# Substitutions in a minibinder against a bacterial NUDIX hydrolase

The target is a bacterial NUDIX hydrolase.

Target sequence: MLRIGETIRKDIKYLYRPGIYGLILVGKQILLTEQNGKEIQLPGGGIDKGEHYLRALIREVAEETGWKIKPERRVGFFHRYVYMPEYRKWAHKVSHIHFCRGIYPTSLPTEKGHNPILEIPERAAKLVESPGDKFFINQFFKLRSLL

Starting binder: MKFKSIEELDEYYEKEWQKLMSMVDKLLKSGKYNSEEARELLKQVLKLFDEYAEQEEKLAEQQ

Predicted structure:
Amino acid sequence: MLRIGETIRKDIKYLYRPGIYGLILVGKQILLTEQNGKEIQLPGGGIDKGEHYLRALIREVAEETGWKIKPERRVGFFHRYVYMPEYRKWAHKVSHIHFCRGIYPTSLPTEKGHNPILEIPERAAKLVESPGDKFFINQFFKLRSLL
Amino acid sequence: MKFKSIEELDEYYEKEWQKLMSMVDKLLKSGKYNSEEARELLKQVLKLFDEYAEQEEKLAEQQ
């Protein structure tokens, strides 16, 4: 399990923030999202209170890429302990990684500034900004190589 | 309830995950591909992630 971000501070109360992100295969490529021409990442986001995590995943992928997906199974998780300037709060974010198959694009992304990207795993791992996303792309394909 | 905090949960599953990944590395180094041992190890890795998610959800519901 990978910890990303700042060192945990014992004197801080962290807001628990679960999230769900897709490791999405389209043929032999991975579906990613590029935000504002700057950050490339796995599609996904926070799970709203009372929202089933698969519903959150499907919603976020549609918003950020315009793709319809078939979720298959959970394949990892990692943690971030970060300050959220927009909320003026510290968060303990837990990012769950869920393997999916991409079906087809149904629309353009509806989330402003997002563009879908398709890349083979080796290049996708190099392009993503987050060490967590990079780690789980590599880790998942390492595990698959045993078969 | 097995865990009292997210920190306790995370520490337990970090240790268990490291054990499994050590075994994965051994299989890769020995070239044991597409074996019953490799398939069983993959099942254990995926089960660990499911168990973590279940325990995390239980702990979150009590807060």
């Amino acid at each position: 399990m990978l910890r990303i971000g700042e060192t945990i501070r014992k004197d801080i109360k962290y807001l628990y923030r679960p999230g769900i992100y897709g490791l999405i295969l389209v043929g032999k490529q991975i579906l990613l999202t590029e935000q504002n021409g700057k950050e490339i990442q796995l599609p996904g986001g926070g799970i709203d209170k009372g929202e089933h995590y698969l519903r959150a995943l499907i919603r976020e992928v549609a918003e950020e890429t315009g793709w319809k997906i078939k979720p298959e199974r959970r394949v990892g998780f990692f943690h971030r302990y970060v300050y959220m300037p927009e909320y003026r709060k510290w968060a303990h974010k837990v990012s769950h990684i869920h393997f999916c198959r991409g079906i087809y694009p149904t629309s353009l992304p509806t989330e402003k500034g997002h563009n879908p990207i398709l890349e083979i795993p080796e290049r996708a791992a190099k392009l993503v900004e987050s060490p967590g996303d990079k780690f789980f792309i590599n880790q998942f394909f390492k595990l698959r190589s045993l078969l | 309830m097995k865990f009292k905090s997210i920190e306790e949960l995370d520490e337990y599953y970090e240790k268990e995950w490291q054990k499994l990944m050590s075994m994965v590395d051994k299989l890769l180094k020995s070239g044991k591909y597409n074996s019953e041992e490799a398939r069983e190890l993959l099942k254990q890795v995926l089960k660990l992630f499911d168990e973590y998610a279940e325990q995390e959800e239980k702990l979150a519901e009590q807060q």

All structures and effects on binding described here are computed predictions, not laboratory measurements.

## 1. W17L + A60G

In the binder's first helix, Trp17 rests against target Met1 and Phe135, while Ala60, in the second helix, makes no lasting contact. For this variant, binding probably deteriorates, and the starting design is kept. No reliable bound structure emerges, so contacts cannot explain the result, although glycine generally destabilizes helices.

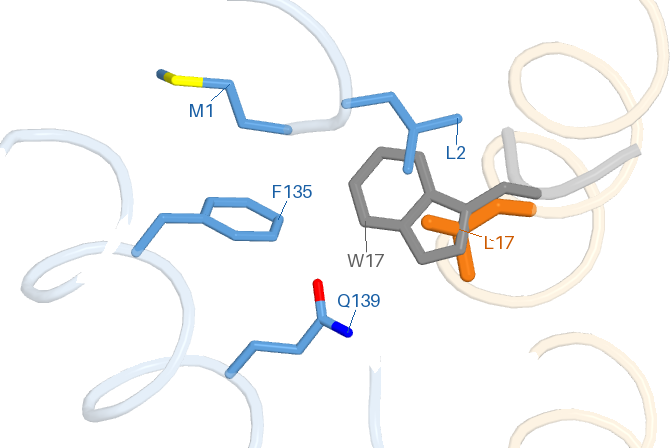
W17L near target Met1, Leu2, Phe135 and Gln139, with the old side chain gray, the new one orange and target residues blue. Here and below, any dashes link polar atoms that lie close in one sampled model; only those that persist from model to model count as bonds in the text.

## 2. Y13W + K32S

Binder Tyr13, in the first helix, grazes target Phe77, and Lys32, in the connecting loop, grazes target Leu146. The pair is likely a wash and is not adopted. The binder settles differently, with Trp13 against target Leu2 and Ser32 free of the target. Binder Asp10 gains a salt bridge to target Arg3 but loses its hydrogen bond to target Tyr81, suggesting that gains and losses cancel.

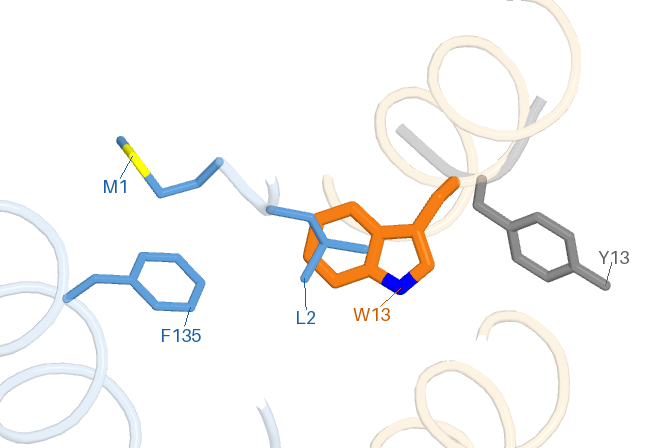
Y13W in superimposed binders, with target Met1, Leu2 and Phe135.

## 3. L42V + F49I

In the binder's second helix, Leu42 contacts target Leu143 and Leu147, and Phe49 lies across target strand residues Val75, Gly76 and Phe77. The predicted result is a large gain in binding, and this variant becomes the best design so far.

Val42 keeps both leucine partners, while Ile49 covers target Arg74, Val75 and Gly76. Binder Ala53 and Glu56 now reach target Phe77, although Tyr52 parts from target Val94 and His96. The smaller hydrophobic side chains may let the helix sit more snugly against the strand, but neither substitution can be credited alone.

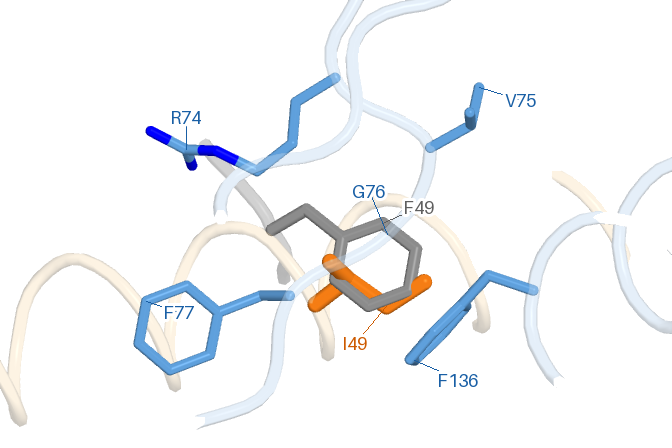
F49I with target Arg74, Val75, Gly76, Phe77 and Phe136.

## 4. V24L + A53V

Binder Val24, in the first helix, nestles among Lys142, Leu143 and Leu146 of a target helix. Binder Ala53, in the second, faces target Arg74 and Phe77. With these substitutions, we expect much looser binding, so both are dropped. The complex cannot be modelled reliably. Each substitution adds bulk at a contact point, making crowding a plausible but unconfirmed cause.

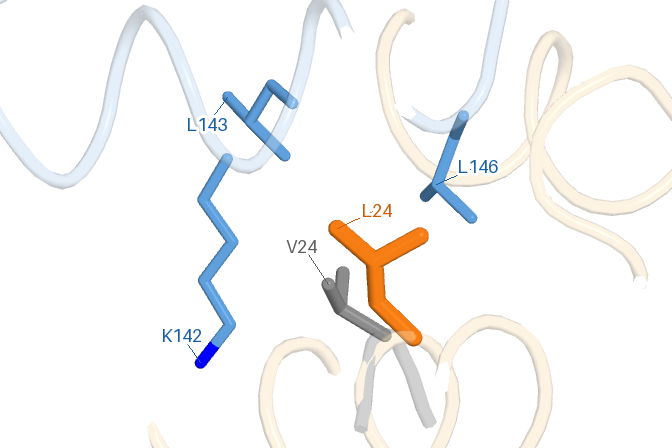
V24L in superimposed binders, with target Lys142, Leu143 and Leu146.

## 5. L28E + L46E

Binder Leu28, late in the first helix, touches target Lys142 and Leu146, while Leu46, in the second, touches target Arg73 and Val75. Predicted affinity turns out much lower, and the pair is discarded.

Glu28 forms a salt bridge with target Lys142 and Glu46 with target Arg73, but their contacts with Leu146 and Val75 vanish. Binder Asp50 also loses its bridge to Arg73. The new charge pairs apparently cannot repay the lost hydrophobic packing.

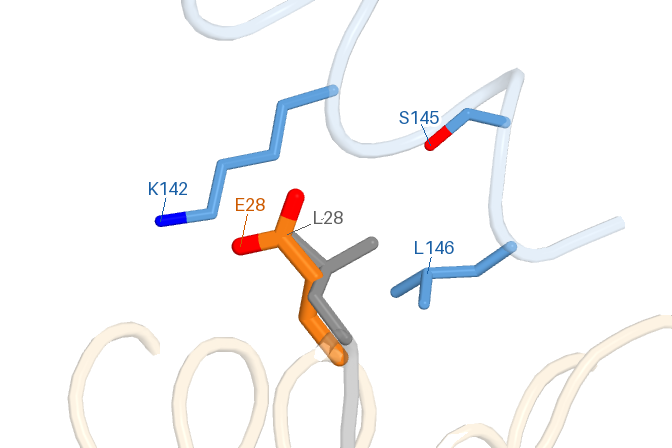
L28E with target Lys142, Ser145 and Leu146.

## 6. V24W + A38W

Binder Val24 and Ala38, the latter early in the second helix, both touch target Leu146, and Val24 also meets target Lys142 and Leu143. After these substitutions, the binder is expected to show a large loss in affinity relative to the best design so far, which stands.

The binder is displaced, with Trp38 against target Leu143 and Leu146 and Trp24 out of contact. The salt bridge from binder Asp25 to target Lys142 breaks. This region probably lacks room for both large rings.

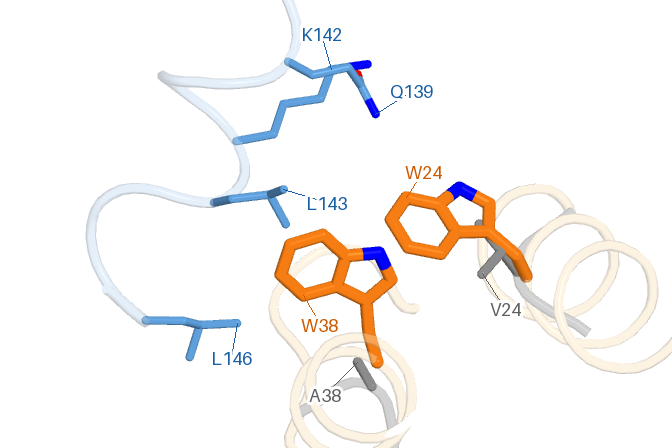
V24W + A38W in superimposed binders, with target Gln139, Lys142, Leu143 and Leu146.

## 7. V24D + A60L

Binder Val24 sits against target Lys142, Leu143 and Leu146, and Ala60 now lies against target Tyr16. For this variant, binding probably deteriorates sharply, and it is set aside. No dependable structure is obtained, but burying a carboxylate beside leucines would be costly. Leucine, tryptophan and aspartate have now all fared poorly at position 24, suggesting a need for a compact hydrophobic residue, though none was tested alone.

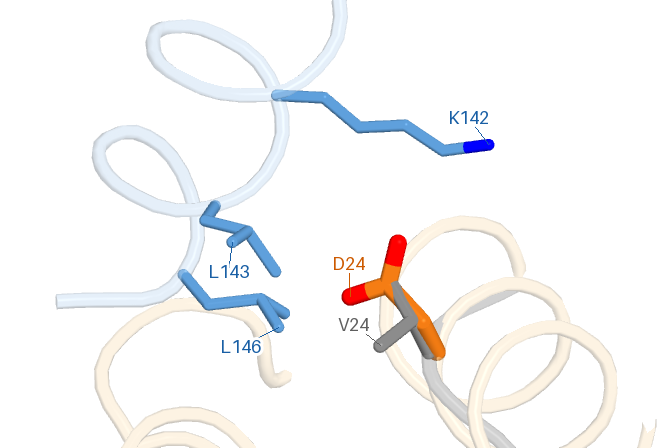
V24D in superimposed binders, with target Lys142, Leu143 and Leu146.

## 8. D25V + E57R

Binder Asp25, in the first helix, forms a salt bridge with target Lys142, while Glu57, in the second, only brushes target Tyr16. The pair is likely a major setback and is not kept. Neither new residue holds a contact, and the binder moves, separating its Val24 from target Leu143. The lost bridge may have helped position the first helix, although Arg57 could share the responsibility.

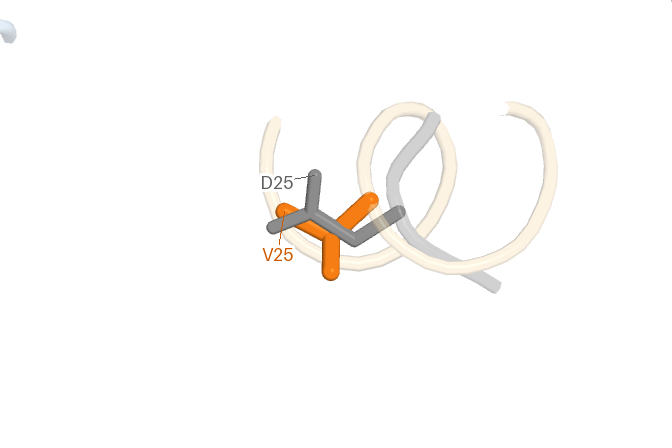
D25V in superimposed binders, with no target residue near enough to be drawn.

## 9. W17N + D50Q

Binder Trp17 now contacts target Leu2, Phe135 and Gln139. Binder Asp50, midway along the second helix, forms salt bridges with target Arg73 and Arg74. The computed result for binding is a large loss relative to the best design so far, which is retained.

Asn17 reaches only target Met1, and neutral Gln50 merely skims Arg74. Nearby, binder Leu46 and Ala53 lose target Val75 and Phe77, respectively. Removing the charge may loosen the second helix from the strand, but this step cannot separate the two substitutions.

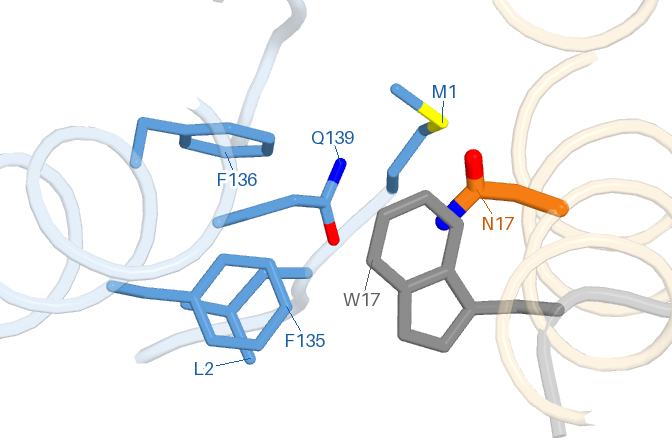
W17N with target Met1, Leu2, Phe135, Phe136 and Gln139.

## 10. Y52A + E56L

In the binder's second helix, Tyr52 contacts target Leu2 and Phe77 and hydrogen-bonds to target His79. Binder Glu56 touches target Phe77 and hydrogen-bonds to target His92. With these substitutions, we expect tighter binding, and the variant becomes the best design so far.

Ala52 keeps only faint contacts, whereas Leu56 spreads over target Phe77, His79, His92 and Val94. Binder Met21 also reaches target Leu143. This aromatic and aliphatic patch plausibly suits leucine better than a charged group, even at the cost of hydrogen bonds, though the substitutions are tested only together.

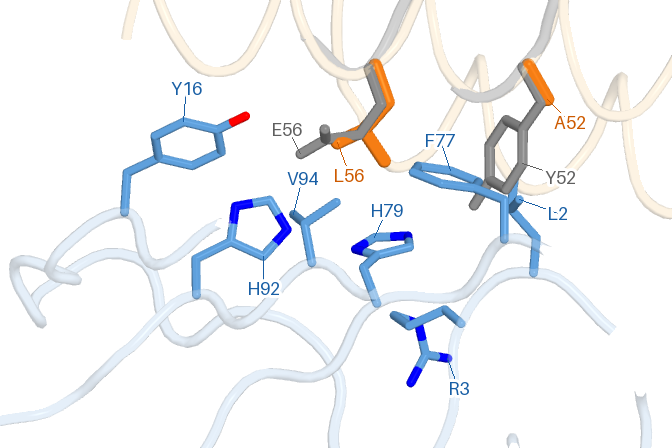
Y52A + E56L with target residues including Phe77, His79, His92 and Val94.

## 11. E14L + A52F

Binder Glu14, in the first helix, hydrogen-bonds to the backbone of target Met1 and Leu2, and Ala52 lightly touches target Leu2 and Phe77. Predicted affinity turns out essentially unchanged, and neither substitution is carried forward. Phe52 contacts target Met1 and Phe77, but Leu14 cannot make the hydrogen bonds, and binder Leu56 loses target Val94. The added packing may simply offset these losses.

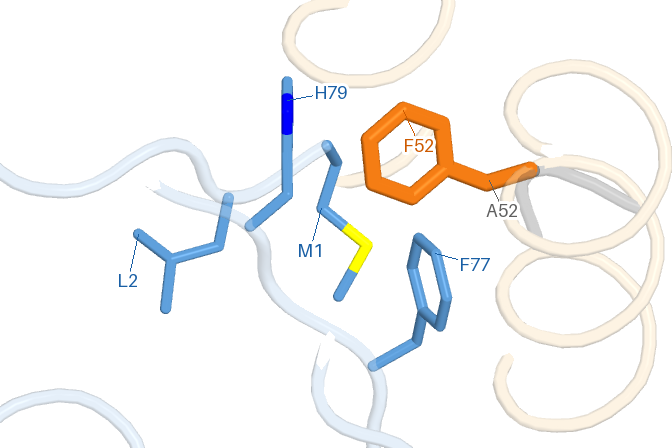
A52F with target Met1, Leu2, Phe77 and His79.

## 12. Y33S + A60R

Binder Tyr33, in the loop, leans on target Leu146, and Ala60 on target Tyr16. After these substitutions, the binder is expected to show parity in affinity with the best design so far, which remains in place. Ser33 and Arg60 keep the same partners despite their very different sizes, suggesting that these peripheral positions have some latitude.

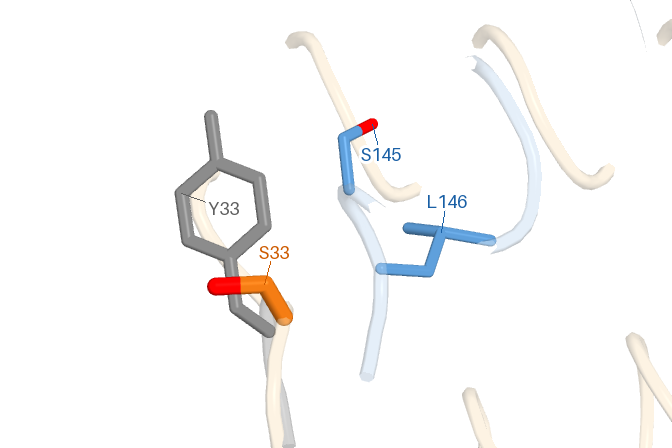
Y33S with target Ser145 and Leu146.

## 13. E7D + D25E

In the binder's first helix, Glu7 contacts target Ile8, and Asp25 pairs with target Lys142. For this variant, binding probably persists unchanged, and it is not adopted. The shorter Asp7 nearly loses Ile8, while Glu25 preserves the salt bridge and lies along the lysine. Together with step 8, this suggests that charge matters more than length at position 25.

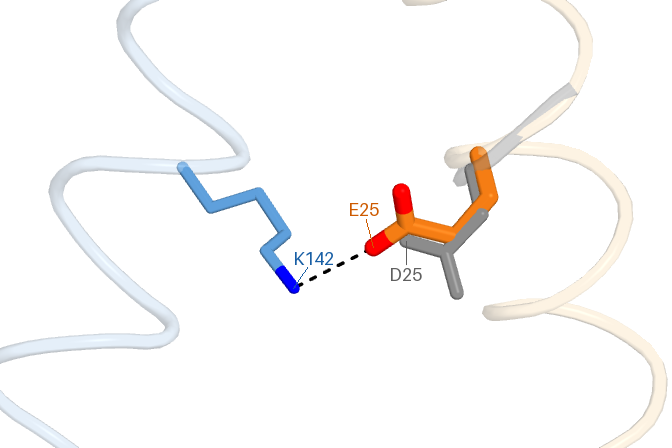
D25E with target Lys142.

## 14. D10E + K47L

Binder Asp10, in the first helix, forms a salt bridge with target Arg3 and a hydrogen bond with target His79. Binder Lys47, in the second, sits at the fringe of target Arg73. The pair is likely a wash and is left out. Glu10 keeps both polar interactions and adds contact with target Leu2, while Leu47 remains marginal. Either acid appears to serve at position 10.

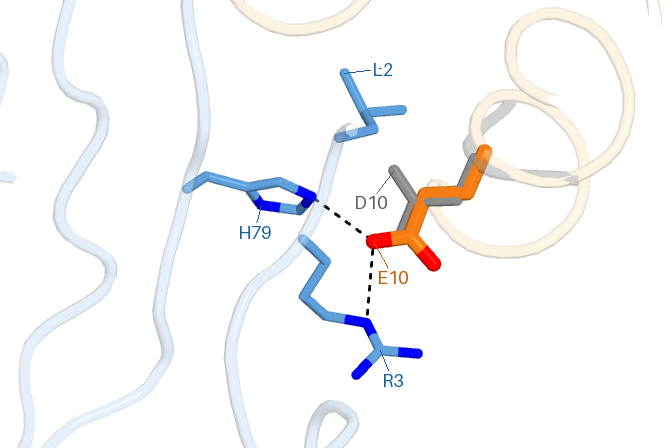
D10E with target Leu2, Arg3 and His79.

## 15. K32L + E57L

Binder Lys32 and Glu57 only brush target Leu146 and Tyr16, respectively. The predicted result is a loss in binding relative to the best design so far, so the pair is dropped.

Leu32 finds no lasting partner, and Leu57 only grazes target His96. Elsewhere, the backbone hydrogen bond between binder Asn34 and target Leu146 disappears, as does the contact between binder Leu46 and target Val75. Both leucines seem to add hydrophobic surface where little can be buried, though the indirect losses have no clear explanation.

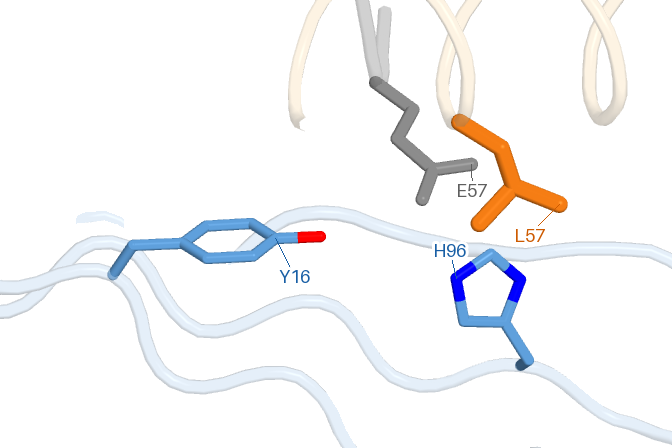
E57L with target Tyr16 and His96.

## 16. W17N + E61K

Binder Trp17 contacts target Phe135 and Gln139, hydrogen-bonding to the latter. Binder Glu61, near the end of the second helix, has no persistent partner. With these substitutions, we expect tighter binding, and both are kept.

Asn17 preserves the hydrogen bond to Gln139, and Lys61 lies against target Tyr16. Binder Tyr13 now reaches target Leu2 and Phe136, perhaps using space the tryptophan vacates, although Asp10 loses its bridge to target Arg3. Neither substitution is isolated, but tryptophan is evidently dispensable here. That points to D50Q as the likelier liability in step 9, with the caveat that the parent designs differ.

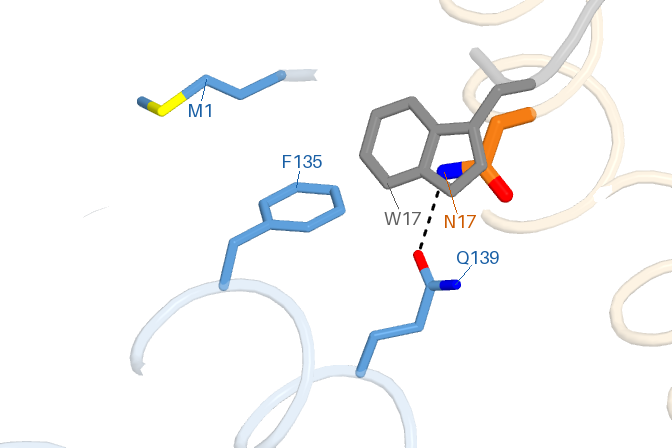
W17N with target Met1, Phe135 and Gln139.

## What the predictions favor

The best design overall carries W17N + L42V + F49I + Y52A + E56L + E61K. It is predicted to bind far better than the starting design, with a confidently modelled interface.

Final binder: MKFKSIEELDEYYEKENQKLMSMVDKLLKSGKYNSEEARELVKQVLKLIDEAAEQLEKLAKQQ

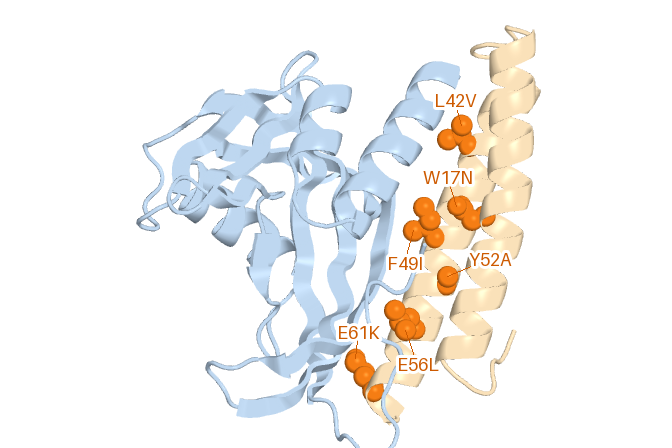
The final complex, with the target pale blue, the binder pale orange and side chains that differ from the start as orange spheres.

The predictions favor aliphatic side chains of modest size on two target surfaces. Binder Met21, Val24, Leu28, Ala38 and Val42 cover the stretch from target Lys142 to Leu147, with Asn34 adding a backbone hydrogen bond to Leu146. Binder Leu46, Ile49, Ala53 and Leu56 follow the target strand from Arg73 to His79, with Leu56 also reaching target Val94.

Around this core, the favored arrangement places acids at binder positions 25 and 50, facing target Lys142 and the Arg73 and Arg74 pair. Binder positions 10, 17 and 57 supply hydrogen bonds to target His79, Gln139 and His96, respectively.

The predictions disfavor added bulk around binder positions 24, 38 and 53, charges in place of hydrophobic residues at 24, 28 and 46, removal of the acids at 25 and 50, and leucines at the marginal positions 32 and 57. Because every step changes two residues, each of these preferences is an inference from paired substitutions.